# Mutating a helical minibinder against a SnoaL-like protein

The starting design was a helical minibinder of 92 residues, modelled against a SnoaL-like domain-containing protein from Hymenobacteraceae.

Target sequence: METLQISTDTILDHHLKAFRNNDLAELMKDYSAESEVWTPDGAVVGLEAIAAFYTYIFSLLPKEQFNLDIKQRIVKEHKAYLVWSTESPFINIPVGTDSFQISGDKIIWQSLAAHIIPK

Starting binder: GSSSREVRALRREAFRFIFAFARVLVRAINAAAAGRSEELRRIFAENGLSEGRFASARRSLRRVHRLEEDPARREYYRSLADNFEPILDLLQ

Predicted starting complex, target first:
């Protein structure tokens, strides 16, 4: 076992904690210049674009005013899968999914889709 | 009262814009990062987000911010307005 090996679970835990706290700076520590987030509307590539993406997502999920309910969590080797829901004063997302590929301590690829219902 | 009705109407207008923007969020971010202002305008126009709708949404967010009495909601609307200002600047 490598003493410097960071588990996929550890990265995912950090990611979810940062997201629950609406903490963009901490969330962005999970990404690198090579990271891509694929969405139904296209790919978000690199640190600047990913930060902008989450800035606008967090506009709909204000700090301390939304929940995050994890309905499914699968972690195997360097991959992870989440099914989740969230609700804020402005939107309801009854189902969202993410897939992740981890390299080292970074998310190098992520797929994200959510069903967003305005309130 | 009329002030409550006004706040609800302003919220509805601003939220309609924000939700429409979310549908094109990724394409808008990519166009803006590349400095492609004409593409950004086209993307918005195709989705009902004309410069007039942008200006109206900005005014609505600013007015809701001033009229909202709950501090947490006031801060939220201020943050929304700040987040959309750079996009509106690119359209000019």
């Amino acid at each position: 076992m490598e003493t410097l090996q960071i588990s996929t679970d550890t990265i995912l835990d950090h990611h979810l904690k940062a997201f629950r706290n609406n903490d963009l700076a901490e969330l962005m520590k999970d990404y690198s210049a090579e990271s891509e987030v694929w969405t139904p509307d296209g790919a978000v590539v690199g640190l600047e674009a990913i930060a902008a993406f989450y800035t606008y997502i967090f506009s709909l999920l204000p700090k301390e005013q939304f929940n995050l309910d994890i309905k499914q969590r699968i972690v195997k080797e360097h991959k992870a899968y989440l099914v989740w829901s969230t609700e804020s004063p402005f939107i309801n997302i009854p189902v969202g999914t993410d897939s992740f590929q981890i390299s080292g301590d970074k998310i190098i690829w992520q797929s994200l889709a959510a069903h967003i219902i305005p309130k | 009262g009329s002030s409550s009705r006004e706040v609800r109407a302003l919220r509805r207008e601003a939220f309609r814009f924000i939700f429409a923007f979310a549908r094109v969020l990724v394409r808008a971010i990519n166009a803006a990062a590349a400095g492609r202002s004409e593409e950004l305008r086209r993307i918005f126009a195709e989705n009902g987000l004309s410069e007039g709708r942008f200006a109206s949404a900005r005014r609505s967010l600013r007015r809701v911010h001033r009229l909202e009495e709950d501090p947490a909601r006031r801060e939220y609307y201020r943050s929304l307005a700040d987040n959309f200002e750079p996009i509106l600047d690119l359209l000019q």

The structures and effects described here are predictions from a structural model, plausible but not checked by experiment.

The binder met the target with three helices. On helix 1, F15 and I18 lay against target L60, F19 against target P118 and F21 against target Y56. Helix 2 set L25, V26 and I29 around target F53, while N30 hydrogen-bonded to the backbone of target A43. Helix 5 reached target Y56, S59, P62 and F90. Below, residues belong to the binder unless marked as the target's.

## Trial 1: I18L and F19L

With I18L and F19L, the modelled interaction became stronger than in the starting design. L19 kept the phenylalanine's contact with target P118 and added target L60, although position 18 now only grazed L60. A flexible leucine may fit between these nonpolar residues better than a flat ring, but neither mutation was tested alone. Both were kept.

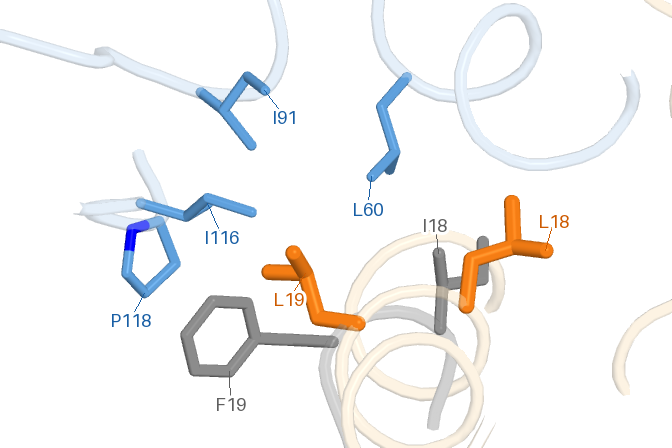
F19L and I18L near target L60, I91, I116 and P118, with old side chains in gray, new ones in orange and target residues in blue. Dashes in these pictures mark polar contacts in a single prediction; the discussion ignores those that don't recur across predictions.

## Trial 2: F15I and P86R

F15I with P86R was predicted to be harmful, and the pair was dropped. F15 had spanned target L60, F90 and I91, whereas isoleucine reached only F90. R86 brushed target T55. Reduced nonpolar coverage could have contributed, but so could the arginine.

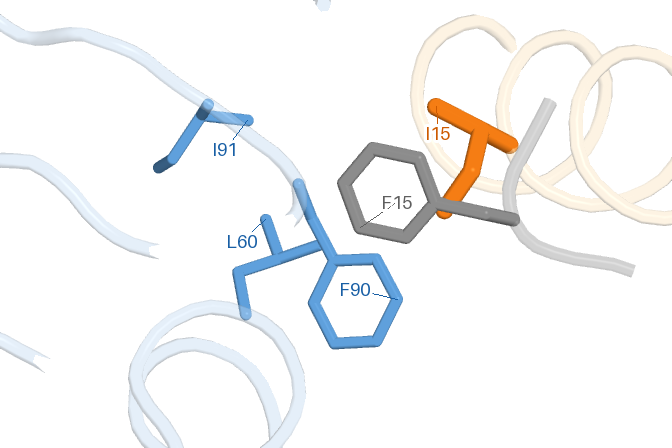
F15I beside target L60, F90 and I91.

## Trial 3: R11S, F15L and L18N

R11S, F15L and L18N made the modelled interaction much weaker and were discarded. No reliable binding arrangement emerged. R11 and F15 had both rested on target F90, and L18 lay near target L60, so smaller or more polar side chains probably left this hydrophobic patch poorly covered.

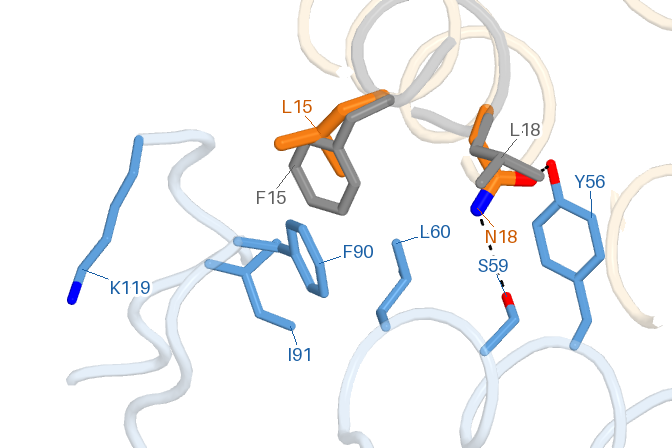
F15L and L18N among target Y56, S59, L60, F90 and I91.

## Trial 4: F21Y and N83R

The combination of F21Y and N83R was predicted to be very harmful and was not kept. Both original residues had met target Y56, F21 by packing and N83 through a backbone hydrogen bond. The variant's placement was too uncertain to show whether the added hydroxyl or the long, charged arginine mattered more.

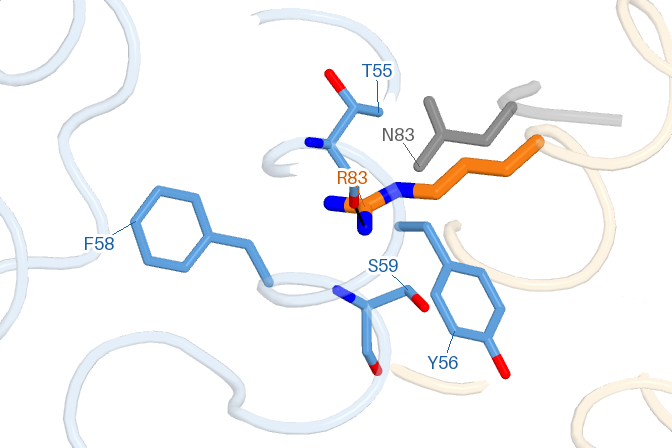
N83R near target T55, Y56, F58 and S59.

## Trial 5: R23N, L25I, V26M and I29V

Together, R23N, L25I, V26M and I29V greatly weakened the modelled interaction, and none was retained. L25, V26 and I29 had all touched target F53, with R23 just reaching target D41. Reshaping so much of helix 2's face may have spoiled its fit, though no dependable pose was found to confirm this.

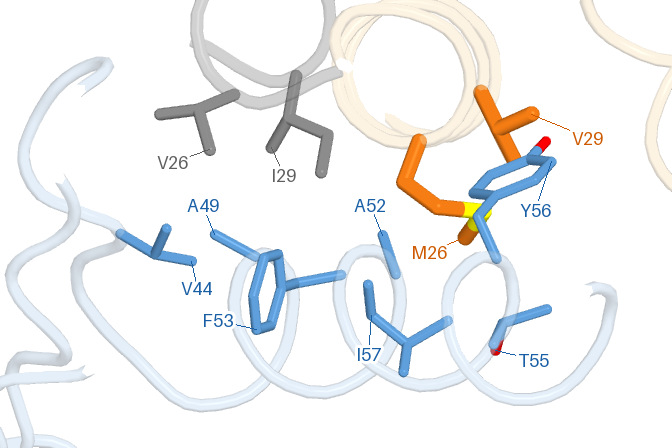
V26M and I29V, with the variant laid onto the earlier design's pose, near target V44, A49, A52 and F53.

## Trial 6: F21M, Y77E and I87A

F21M, Y77E and I87A were predicted to do great harm and were set aside. The model could not place this binder with confidence. F21 and I87 had both leaned on target Y56, so its ring may have lost support. Y77E also introduced a charge where tyrosine had grazed the nonpolar target F90.

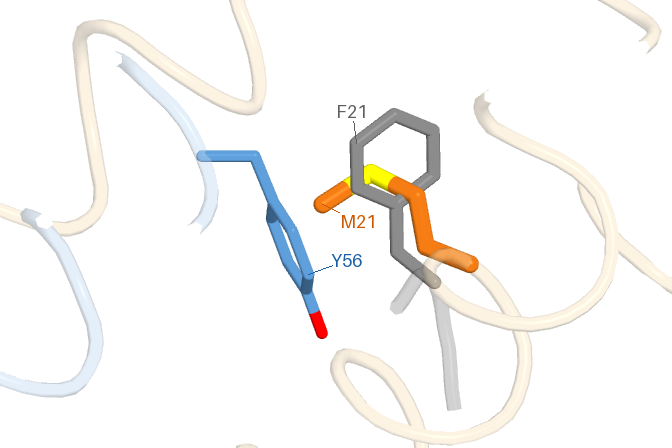
F21M beside target Y56.

## Trial 7: R11Q, A22R, L25V and S79R

The modelled interaction strengthened with R11Q, A22R, L25V and S79R, and all four entered the best design so far. A22 had scarcely reached target L60, but R22 packed against target Y56 and I116 and made a backbone hydrogen bond to Y56. Arginine's long hydrocarbon stem can serve as a packing surface, which may have helped. V25 kept target Y56 but gave up F53, Q11 stayed on target F90, and R79 found no steady partner. Elsewhere, Y76 gained target N22 and K63.

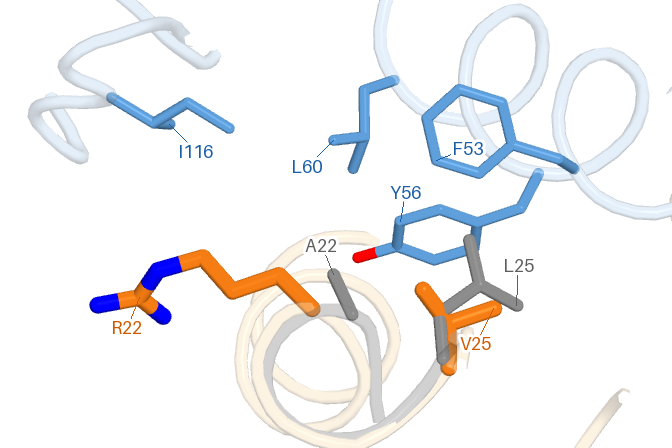
A22R and L25V near target F53, Y56, L60 and I116.

## Trial 8: Q11V and R22W

Q11V and R22W weakened the modelled interaction and were left behind. V11 still touched target F90. W22 kept target I116 and reached target F53 and I57, but lost arginine's contacts with target Y56. L18 also lost its backbone hydrogen bond to Y56, while N83 gained one. The bulky ring may have shifted the interface unfavorably.

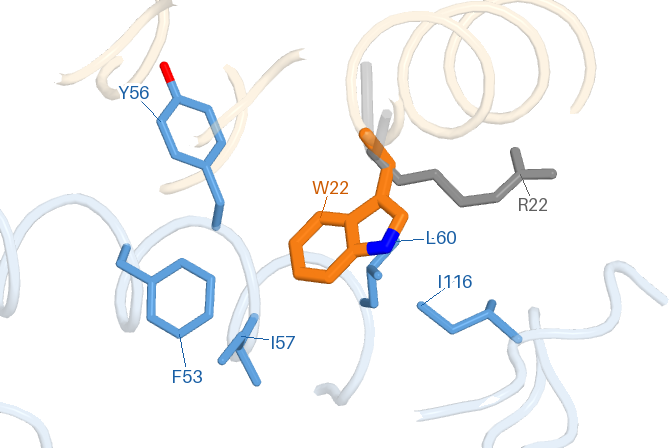
R22W among target F53, Y56, I57, L60 and I116.

## Trial 9: F21N, R23E and L80F

A large predicted loss followed F21N, R23E and L80F, so none was carried forward. The pose became unreliable. These mutations removed the ring lying against target Y56, put a negative charge near the acidic target D41, and enlarged the residue against target S59. Any of them could have been costly.

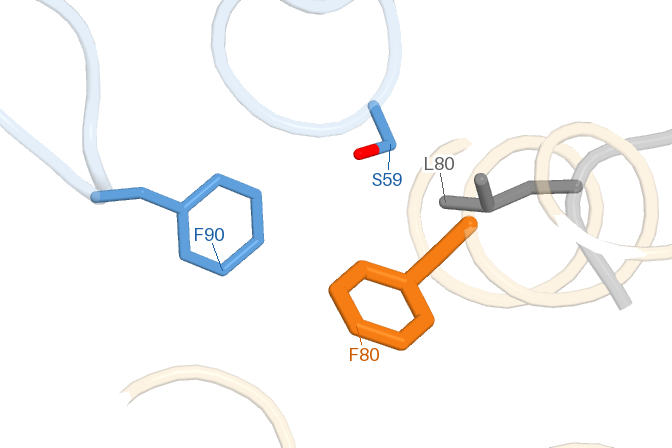
L80F near target S59 and F90.

## Trial 10: N83I

On its own, N83I was predicted to be harmful and was not adopted. Isoleucine kept asparagine's contact with target T55 and added target Y56, but Q11 lost target F90 and Y76 lost target K63. A local gain in packing was apparently offset by small shifts elsewhere.

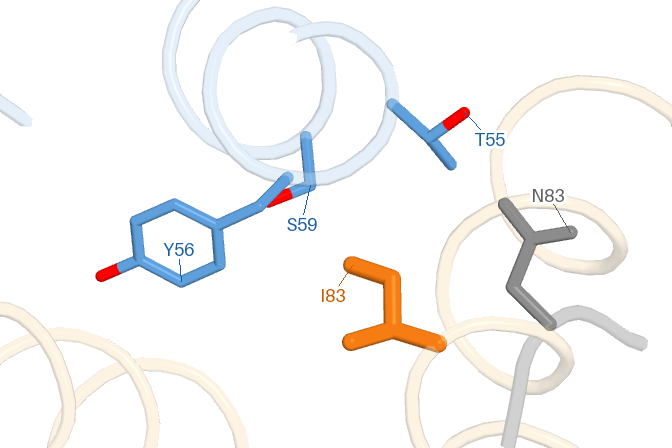
N83I near target T55, Y56 and S59.

## Trial 11: L18F and L80F

With L18F and L80F, the modelled interaction became far weaker, and both leucines stayed. F18 kept the backbone hydrogen bond to target Y56 but lost target S59. F80 added target T55 to its S59 contact, while Y76 came away from target P62 and K63. The two rings may have been too bulky to let the helices settle.

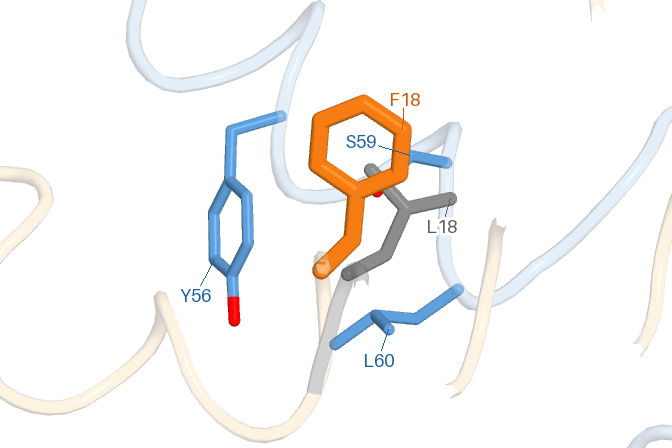
L18F near target Y56, S59 and L60.

## Trial 12: S60K

S60K was predicted to be helpful and joined the best design so far. Neither serine nor lysine at this helix 4 position made steady contact with the target, so the contacts did not explain the gain. Lysine favors helices more than serine does, making an effect on the binder's own fold possible.

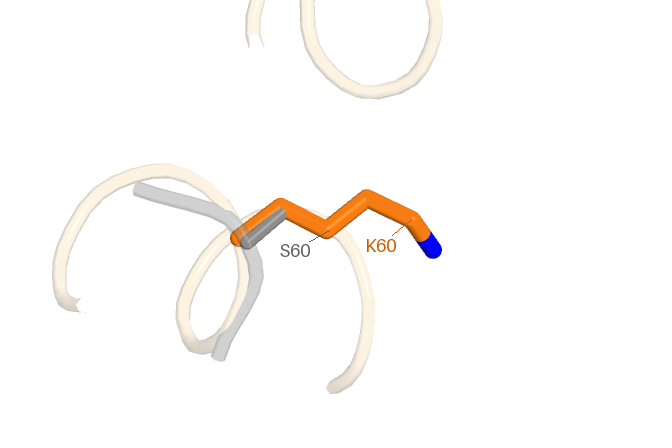
S60K, with the old binder laid onto the new pose and no target residue close enough to draw.

## Trial 13: P86R

P86R alone made the modelled interaction much weaker and was not kept. Proline had no steady target contact, whereas arginine formed a salt bridge with target E48. Farther away, L19 lost target L60. These changes hardly accounted for so large a drop, but they showed that a new salt bridge need not improve a design.

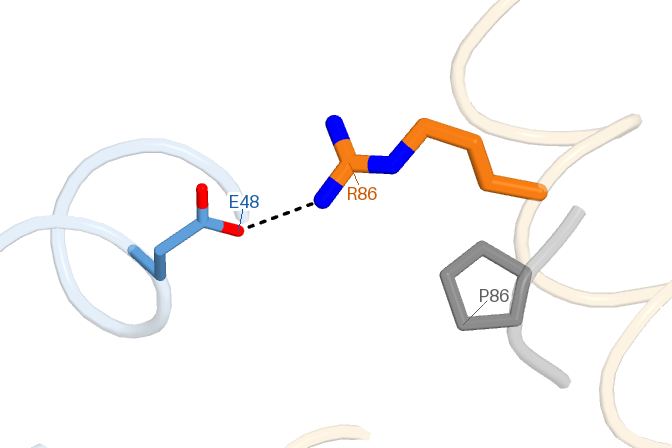
P86R beside target E48.

## Trial 14: L18Y and F21L

L18Y with F21L was predicted to be very harmful, and both were discarded. Y18 preserved leucine's contacts with target Y56 and added target S59, but L21 only skimmed Y56, where phenylalanine had packed. Losing that ring-to-ring contact was one plausible cause, and crowding at position 18 was another.

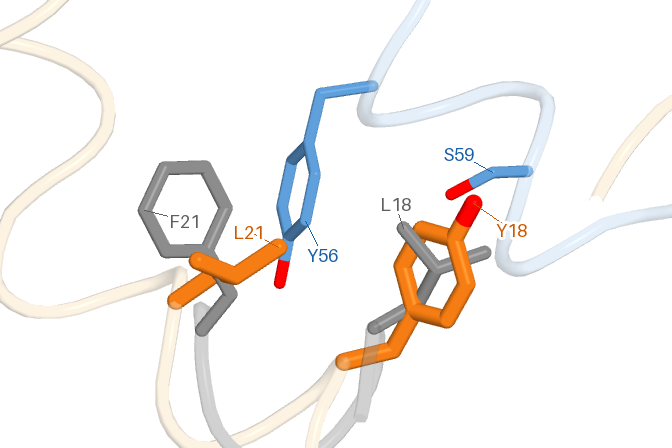
L18Y and F21L near target Y56 and S59.

## Trial 15: E68A, Y76N and P86R

E68A, Y76N and P86R strengthened the modelled interaction and were all retained. Y76 had touched target N22, F58 and P62 and hydrogen-bonded to the F58 backbone. N76 instead bonded to the backbone of target T55 and packed against T55 and F58. D70 gained a salt bridge with target K63, and R73 reached target P62, although some packing was lost elsewhere.

Neither A68 nor R86 had a steady target contact. The smaller residue at 76 may have let helix 5 reseat itself. Since P86R had been harmful alone, its effect probably depended on the other mutations or was outweighed by them.

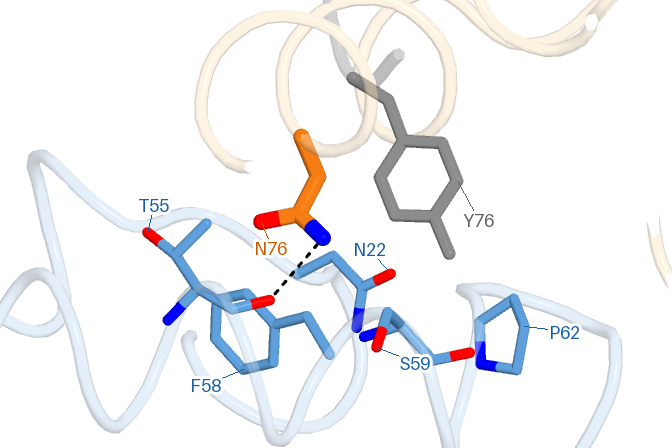
Y76N among target N22, T55, F58, S59 and P62.

## Trial 16: F15Y, N30Y and D70Y

Introducing F15Y, N30Y and D70Y weakened the modelled interaction sharply, and none was kept. No trustworthy pose remained. The tyrosines added a hydroxyl at the nonpolar patch of target L60, F90 and I91, replaced the asparagine bonded to target A43, and removed the charge paired with target K63.

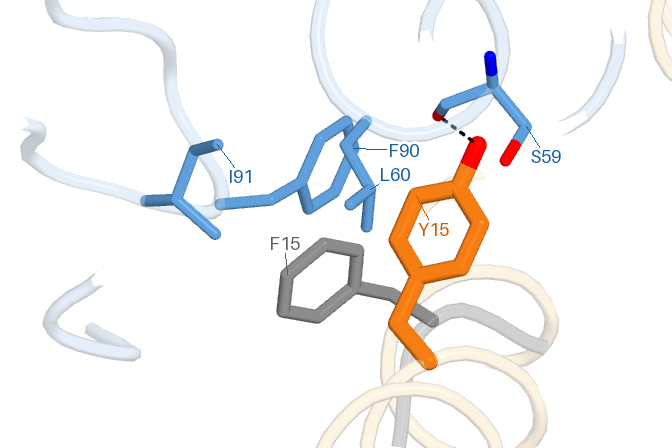
F15Y near target S59, L60, F90 and I91.

## Trial 17: I29V and N76Y

I29V and N76Y were predicted to be strongly harmful and were dropped. V29 touched the same target residues as isoleucine: A49, A52 and F53. Y76 left target T55 and F58 for S59, P62 and F90, while D70 lost target K63 and R73 lost target P62. This reversal supported the idea that a small residue at 76 allowed those contacts, although I29V may have shared in the loss.

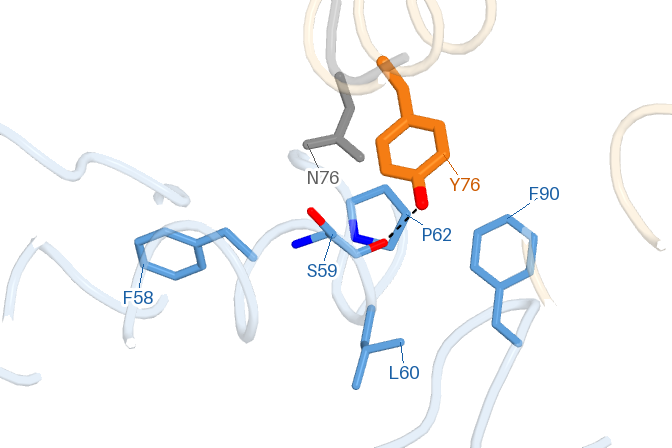
N76Y, with the old binder laid onto the new pose, near target F58, S59, P62 and F90.

## Trial 18: F15I, A28I and A33V

F15I, A28I and A33V were predicted to be helpful and were kept. V33 packed against target E48 and A49, where alanine had only grazed E48. I28 made no steady target contact. I15 lost target I91 but, unlike in trial 2, held both L60 and F90. L18 and L19 also gained target L60, and R8 gained target F90, while R22 lost its hydrogen bond to target Y56. Shared coverage of the nonpolar patch may have compensated for the smaller residue at 15.

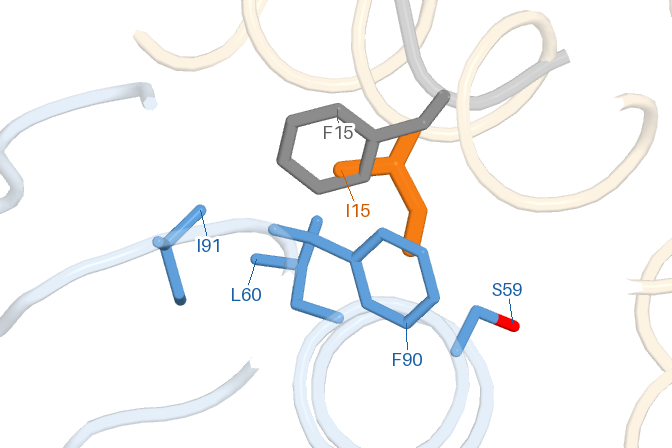
F15I near target S59, L60, F90 and I91.

## The resulting design

Trial 18 gave the best design overall, with a confidently modelled interface and a predicted interaction far stronger than at the start. It carried R11Q, F15I, I18L, F19L, A22R, L25V, A28I, A33V, S60K, E68A, Y76N, S79R and P86R.

Final binder: GSSSREVRALQREAIRFLLAFRRVVVRIINAAVAGRSEELRRIFAENGLSEGRFASARRKLRRVHRLAEDPARRENYRRLADNFERILDLLQ

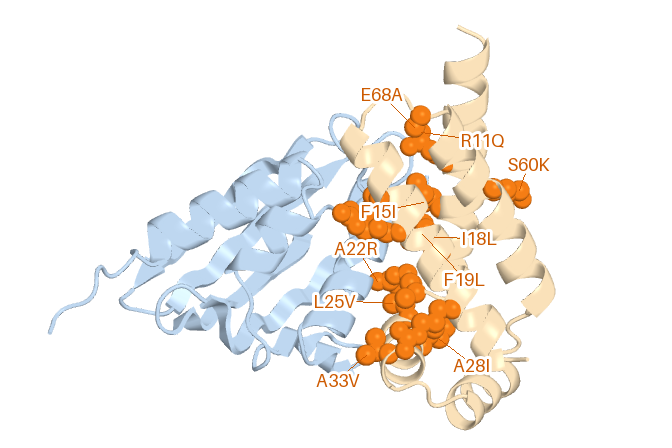
The whole final complex, with the target in pale blue, the binder in pale orange and side chains that differ from the start as orange spheres.

## What this target wants from a binder

The predictions favored a continuous nonpolar face on helices 1 and 2. Isoleucine or phenylalanine at 15, depending on context, and leucines at 18 and 19 covered target L60, F90, I116 and P118. Phenylalanine at 21 lay on target Y56, and every variant replacing it fared far worse, although each carried other mutations. Aliphatic residues at 25, 26, 29 and 33 followed target Y56, F53, V44 and A49.

Around that face, the predictions favored polar side chains: N30 for the backbone of target A43, a small N76 for that of target T55, and D70 for target K63. R73 and Y77 added hydrogen bonds to the backbone of target K63 and S59.

They disfavored isoleucine at 83 and combinations placing aromatic rings at 18 or 80, tryptophan at 22 or valine at 29. Extra contacts, even a salt bridge to target E48, were no guarantee of stronger predicted binding when packing elsewhere gave way.